Researcher: The target is an AB hydrolase-1 domain-containing protein from Botryosphaeriaceae.

Target sequence: MKPYVQIIPGSFSLESFYYGIRDAVISLGYDSSVTPLQSSGKEVVLVMHSYGGIPGTESVKGLLKGDREKAGKTGGVVRLIYMTAVAPEAGQSLNEIMAPLMAKYVGINYVKLEGDYMFHEPALSAKYTFSDLPDDEGLKLAQSMPHHSAISFNGKLSYAAYKDLPVSYILCTQDCCVPPDLQRSMIASIEKESGRKVHVQELESGHCPNASRPAEAAKFIATAVEQAA

Starting binder: GSFKEELEKFVEELKKNPDLTPEEVYEILKSFLKDLVKKHGLKDFMIMMFGPSEEEPDKNLITVNVIAFNDNNKVVEQEEYKIKVR

Co-folded model of the target and the binder:
Amino acid sequence: MKPYVQIIPGSFSLESFYYGIRDAVISLGYDSSVTPLQSSGKEVVLVMHSYGGIPGTESVKGLLKGDREKAGKTGGVVRLIYMTAVAPEAGQSLNEIMAPLMAKYVGINYVKLEGDYMFHEPALSAKYTFSDLPDDEGLKLAQSMPHHSAISFNGKLSYAAYKDLPVSYILCTQDCCVPPDLQRSMIASIEKESGRKVHVQELESGHCPNASRPAEAAKFIATAVEQAA
Amino acid sequence: GSFKEELEKFVEELKKNPDLTPEEVYEILKSFLKDLVKKHGLKDFMIMMFGPSEEEPDKNLITVNVIAFNDNNKVVEQEEYKIKVR
Repeated sequence: MKPYVQIIPGSFSLESFYYGIRDAVISLGYDSSVTPLQSSGKEVVLVMHSYGGIPGTESVKGLLKGDREKAGKTGGVVRLIYMTAVAPEAGQSLNEIMAPLMAKYVGINYVKLEGDYMFHEPALSAKYTFSDLPDDEGLKLAQSMPHHSAISFNGKLSYAAYKDLPVSYILCTQDCCVPPDLQRSMIASIEKESGRKVHVQELESGHCPNASRPAEAAKFIATAVEQAA
Repeated sequence: GSFKEELEKFVEELKKNPDLTPEEVYEILKSFLKDLVKKHGLKDFMIMMFGPSEEEPDKNLITVNVIAFNDNNKVVEQEEYKIKVR
């Protein structure tokens, strides 16, 4: 039985940004959704994008297949797939892992603060977040990005689920938001903390393969789903 | 002084050493801000750092945003600085 593929969006994102990659995963023969993780007795593979790596990793507490078996239940989460996603250490926030590294890159402050919320400046975000899309498509997506609460970037990871099950990472080599060096550093940290190898695939993509190359990203997800535990 | 005035004074002292790395700047500010938010009855802070834009002629001049939150998770301080780093 093929596992269910659950997709967890990043910050500043509408669910509709992920319908293309969801549909591509479905066309490869997997049931898939962008909605919140549900317990159904099925085996689940969790795909997390960008900031979604933090709430996605937190969300599986008590829902791992191993946990459910101990409780006499069937199914559960069997693999975490980080698609250029943030996976901090326990006790660490997104801001703490990213801030000093981001200063090392020539970059533009495309995230602005308005009151208690952050937002992407659309022209700058089109250049960096959607760098591998045609300019008009990238700008339309950037203009549709919702605000995101500022305090959320201080949220610390409390449950490092990647220590307890197999992990795949889809490394986006052209990502201007979560740079490849940070992606590699998080992979190394996961391997160190878990004592297991992380299955890694390198995708020639910017920050949002869900938008720019959903079919290719879906094939990488399918490959990760088929990895041994 | 105010939160802003004390922070500005500290940042001016920090700028006297342009050989600090971004990691060192972050750790020094983090240590200072832990004490400063407590002194001013604030809940928390965030440090955001960005490298220079393509148009910035000094490629070692980074942007640092300091944000402070009150007990209701509202932003009550926001300050931006340009800091030269190694």

All structures and binding effects here are computed, not measured.

The first step is E23S+P52Y. Binder E23 forms a salt bridge with target K104, and the P52 backbone hydrogen-bonds to target G107. What happens?

Modeller: It ranks far worse, with no reliable placement of the binder. Losing the charge pair or the loop's rigid proline could be responsible.

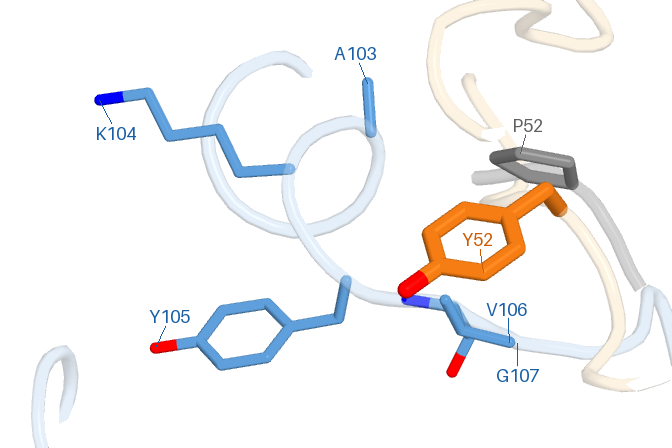
P52Y overlaid on the earlier pose near target A103 to G107, with the old side chain gray, the new one orange and target residues blue. These views use one predicted model apiece and draw its polar contacts as dashes; the text goes by what most predictions agree on, which may be fewer bonds.

Researcher: What about M46R+G51I? Binder M46 rests against target N95 and N154, while G51 makes a backbone hydrogen bond with target M102.

Modeller: A large predicted loss, and the binding mode becomes uncertain. Arginine may fit poorly, or isoleucine may crowd the close approach of the two backbones.

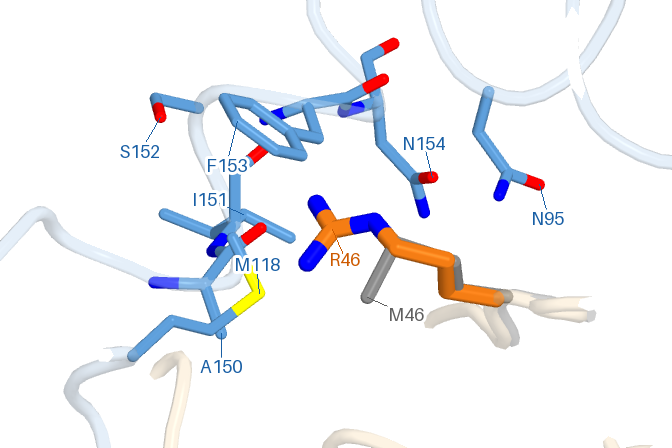
M46R overlaid on the earlier pose near target N95, F153 and N154.

Researcher: Next is S53A+I62V. Binder S53 grazes target V106 and G107, and I62 leans on target A103.

Modeller: The ranking is essentially unchanged, so the starting binder stays. A53 brushes target G107 and I108, and V62 still reaches A103. Neither the hydroxyl nor the extra carbon seems essential.

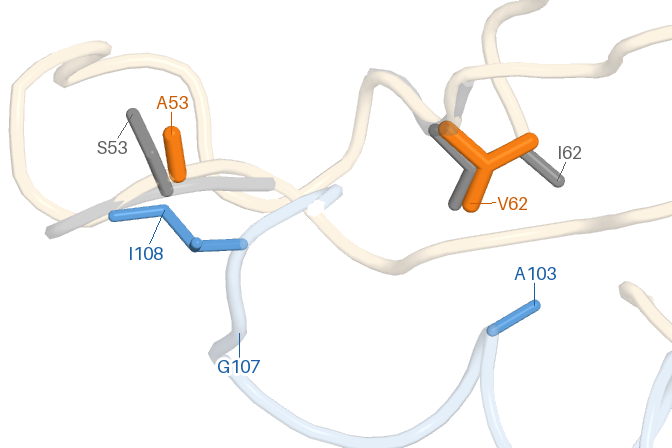
S53A+I62V with target A103, G107 and I108.

Researcher: And F69M, in the binder's second strand? The ring lies against target A150 and I151.

Modeller: That is predicted to weaken binding. Methionine keeps only I151. Binder E54 gains a hydrogen bond to target Y128, but binder K74 and V75 lose packing on target D116 and L113. The broad ring probably covers this nonpolar patch better than a flexible chain.

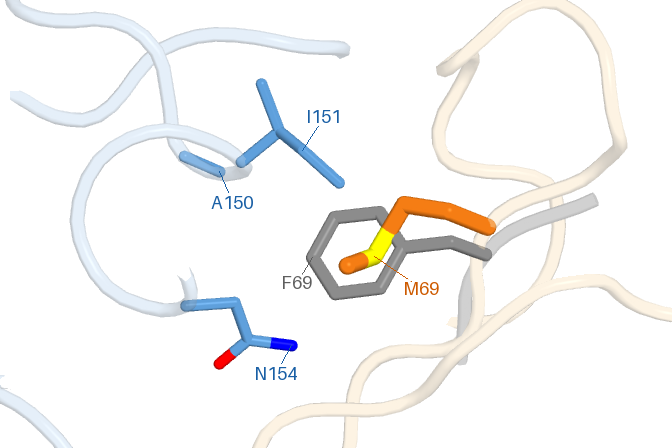
F69M with target A150, I151 and N154.

Researcher: How does E54Q fare? This binder loop glutamate forms a salt bridge with target K127.

Modeller: It is predicted to destabilize the complex severely, leaving no dependable pose. Glutamine is similar in size but neutral, which suggests that the charge matters.

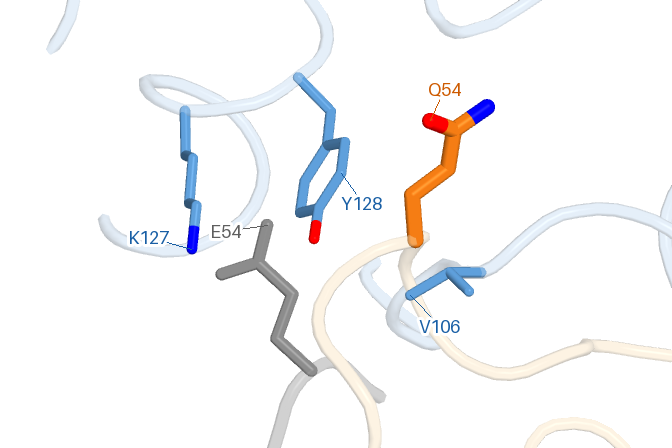
E54Q overlaid on the earlier pose near target V106, K127 and Y128.

Researcher: Now Y26R+G51M+E55I. Binder Y26 covers target A99 and P100, G51 bonds to the target M102 backbone, and E55 has no lasting contact.

Modeller: This ranks much worse, with no convincing docking. Arginine may suit that nonpolar surface poorly, and position 51 again acquires a side chain, but the effects cannot be separated.

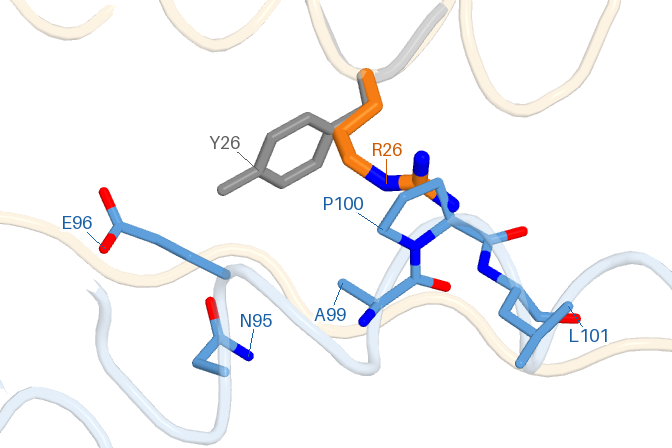
Y26R overlaid on the earlier pose near target E96, A99 and P100.

Researcher: What of I67L+V75P+E80A? Binder I67 and V75 both touch target L113. V75 also meets target G115 and hydrogen-bonds through its backbone to D116, while E80 has no stable partner.

Modeller: There is no appreciable predicted change, and the swaps are dropped. L67 keeps target L113, and A80 stays unengaged. P75, lacking a backbone NH, only packs against target D116, so that hydrogen bond may be dispensable or its loss offset.

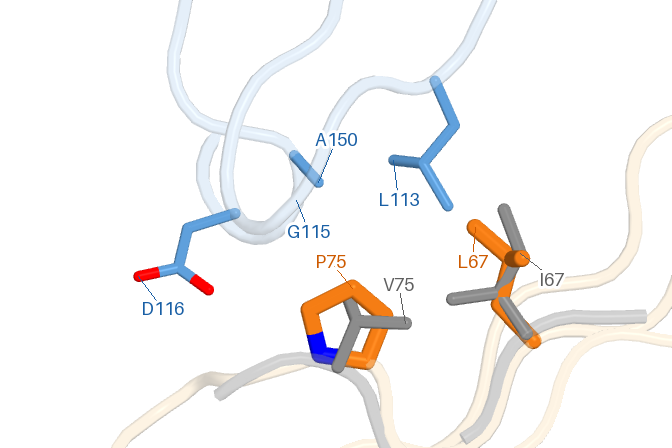
V75P and I67L with target L113, G115 and D116.

Researcher: Then F50D, in the binder's first strand, where phenylalanine contacts target N109?

Modeller: A predicted gain, making this the best design so far. D50 still touches N109. Binder M46 adds packing on target M118 and F153, and G51 adds a backbone hydrogen bond to target Y105. A shorter, polar side chain may let the strand settle closer.

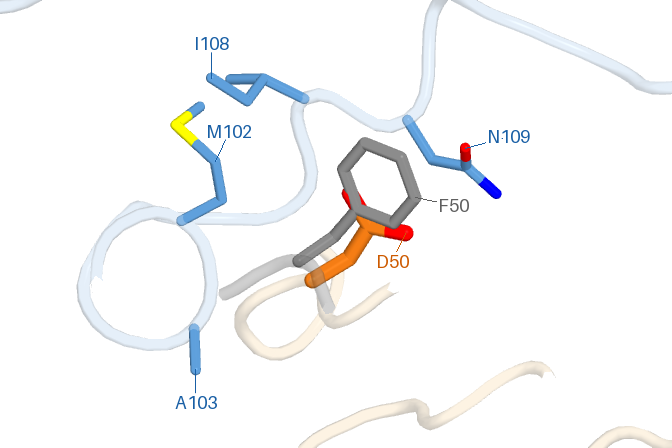
F50D with target M102, A103, I108 and N109.

Researcher: On that design, consider D44Y+D50E+K74P. Binder D44 hydrogen-bonds to target N154, D50 touches target N109, and K74 forms a salt bridge with target D116.

Modeller: Affinity is expected to fall sharply, and no trustworthy pose emerges. Giving up two polar pairings is a plausible cause, as is lengthening residue 50.

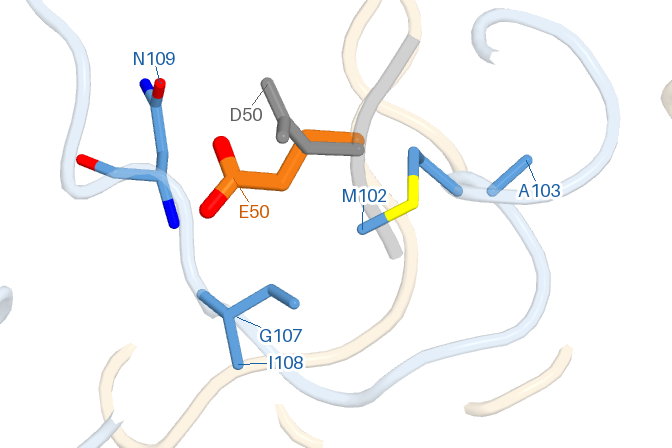
D50E overlaid on the earlier pose near target G107, I108 and N109.

Researcher: How about I67L+E77Q? Binder I67 sits against target L113, and E77 makes no persistent contact.

Modeller: The pair ranks better and is carried forward. L67 retains L113, and Q77 remains unengaged. Binder M48 and N65 gain contact with target L113 as V75 loses it, and binder K59 replaces E54 against target V106. The G51 bond to target Y105 disappears. Removing a negative charge may help, but neither swap appears alone.

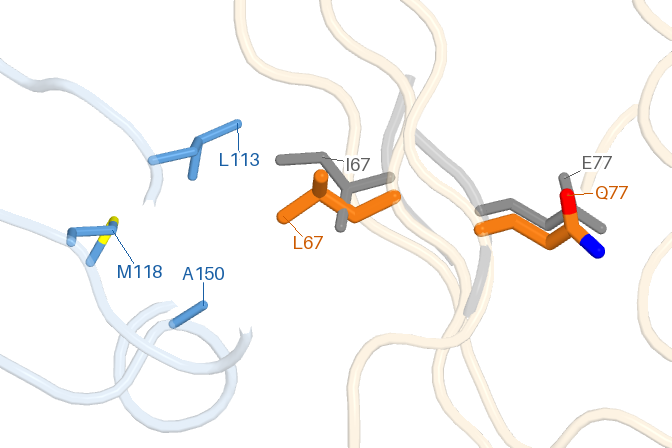
I67L+E77Q with target L113, M118 and A150.

Researcher: And Q78E, in the binder's third strand? The glutamine packs against target L113.

Modeller: The predicted loss is large. E78 still touches L113, but binder M48 no longer does. Binder E23 loses target P100, and G51 loses its bond to target M102. A carboxylate may be unwelcome beside the leucine and in the vicinity of acidic target D116.

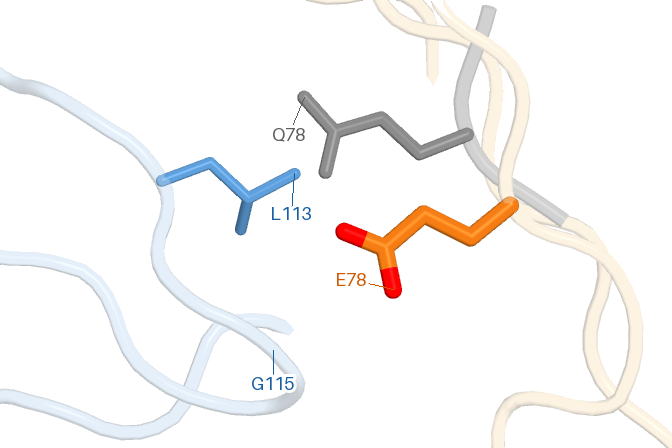
Q78E with target L113 and G115.

Researcher: Next, E23I+F45D+K74M. Binder E23 touches target P100 and pairs with K104, the F45 backbone bonds to target N154, and K74 pairs with target D116.

Modeller: Binding is predicted to weaken greatly, with the pose unresolved. Both salt bridges become impossible, and aspartate in place of phenylalanine could unsettle the strand.

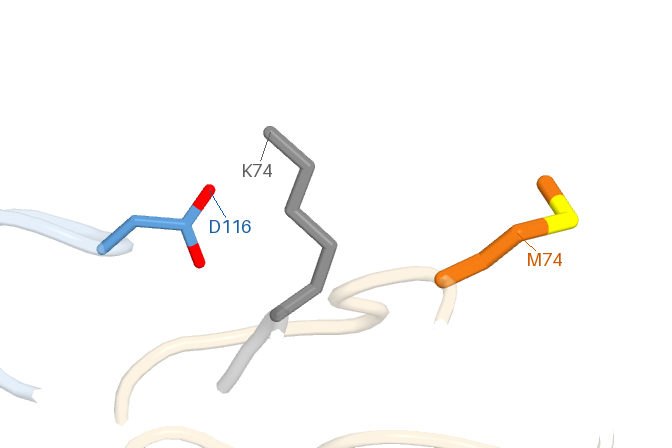
K74M overlaid on the earlier pose near target D116.

Researcher: What does Y26F+D50T+K59T do? Binder Y26 contacts target E96, A99 and P100, D50 meets target N109, and K59 meets target V106.

Modeller: It ranks about level and is not adopted. F26 and T50 keep those contacts, while binder P57 takes over at target V106 as T59 lets go. The tyrosine hydroxyl seems optional, and position 50 may need compactness more than charge.

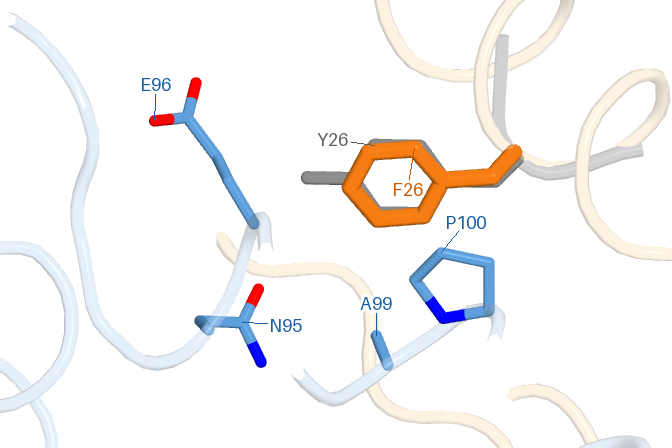
Y26F with target E96, A99 and P100.

Researcher: And G51Y+E54D+F69L? Binder G51 bonds to the target M102 backbone, E54 engages target K127 and Y128, and F69 covers target A150 and I151.

Modeller: This ranks far worse and yields no credible placement. Tyrosine could obstruct the backbone pairing, aspartate could fall short of the lysine, and leucine offers less surface than the ring.

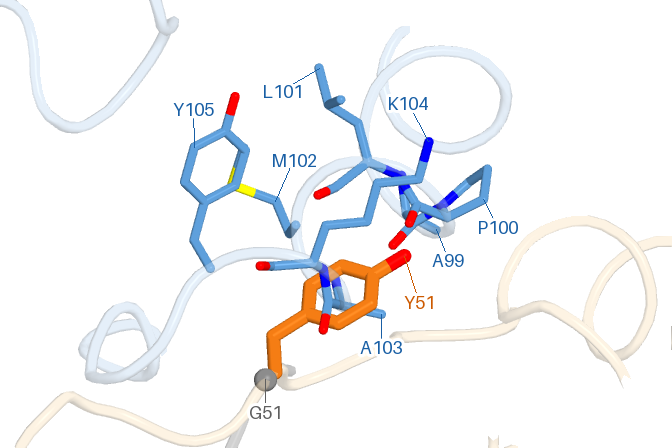
G51Y overlaid on the earlier pose near target A99 to Y105.

Researcher: Now D44H+N73L+V75L. Binder D44 hydrogen-bonds to target N154, N73 touches target I151, and V75 meets target G115 and bonds to D116.

Modeller: It is expected to reduce affinity substantially, and the binder's position is unclear. Histidine may not reproduce the hydrogen bond, or the leucines may distort the loop.

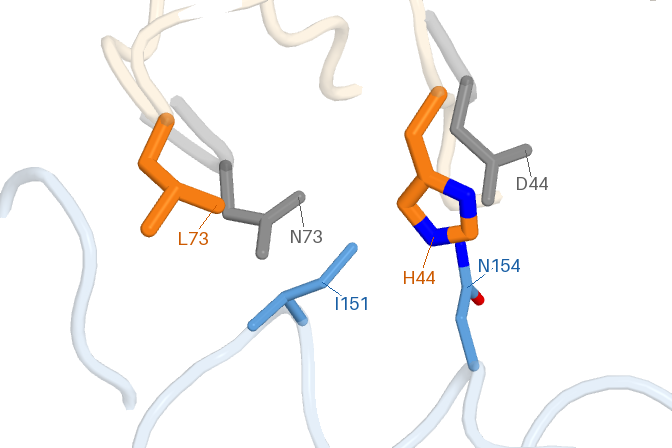
N73L and D44H overlaid on the earlier pose near target I151 and N154.

Researcher: What about L20K+P22G+Q78K? Binder L20 has no regular contact, P22 rests on target P100 and A103, and Q78 on target L113.

Modeller: These are predicted to stabilize the complex and give the best design so far. K20 stays unengaged, G22 only skims its partners, and K78 keeps L113. Binder E23 gains target L101, D50 gains target G107, and G51 regains its bond to target Y105. Binder M46, M48 and M49 lose packing on target N154, L113 and P100, respectively. Given Q78E, positive charge at 78 may help, though no single swap can be credited.

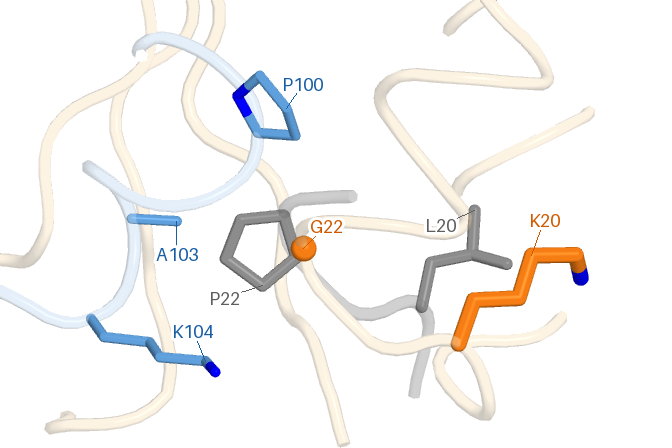
P22G and L20K with target P100, A103 and K104.

Researcher: And E23N+N73M? Binder E23 now lies against target P100 and L101, and N73 against target I151.

Modeller: A steep predicted loss, so both are discarded. N23 keeps only P100, while M73 still touches I151. Asparagine's shorter reach may contribute, but the contacts hardly explain so large a drop.

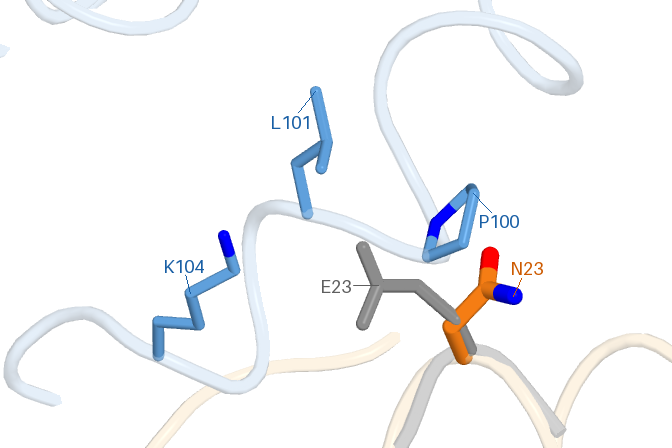
E23N with target P100, L101 and K104.

Researcher: Which design is best overall?

Modeller: The one carrying L20K+P22G+F50D+I67L+E77Q+Q78K. It ranks far better than the start, with a confidently predicted interface.

Final binder: GSFKEELEKFVEELKKNPDKTGEEVYEILKSFLKDLVKKHGLKDFMIMMDGPSEEEPDKNLITVNVLAFNDNNKVVQKEEYKIKVR

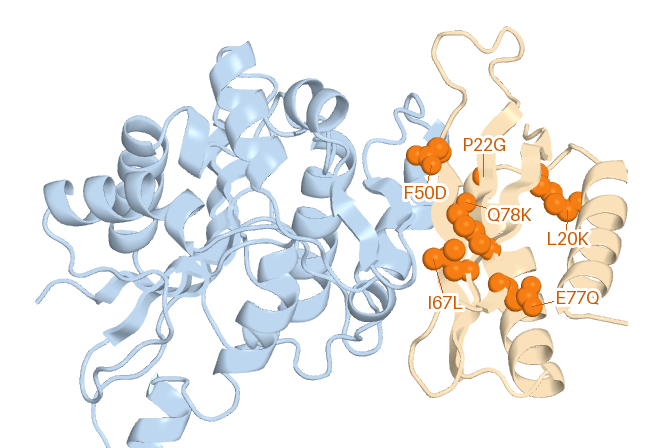
The final complex, with the target pale blue, the binder pale orange and side chains that differ from the start as orange spheres.

Researcher: What does this target want from a binder?

Modeller: The predictions favor a strand and loop whose backbone, at binder positions 45, 47, 51 and 52, hydrogen-bonds to target N154, N95, M102, Y105 and G107. Beside these bonds, they favor a compact polar residue at 50 and glycine at 51, although every replacement of that glycine comes with other swaps.

For packing, the favored designs have aromatic rings at binder 26, over target A99 and P100, and at 69, over target A150 and I151. Aliphatic residues at 62 and 67 meet target A103 and L113, and methionines line the first strand at 46, 48 and 49.

They also keep binder K30 opposite target E96, K74 opposite target D116, D44 by target N154, and E23 along target P100 and L101. Binder E54 looks worth preserving, though it is not among the final contacts. The clearest things to avoid, each predicted from a single swap, are neutralizing E54, trading the F69 ring for methionine and placing an acid at 78.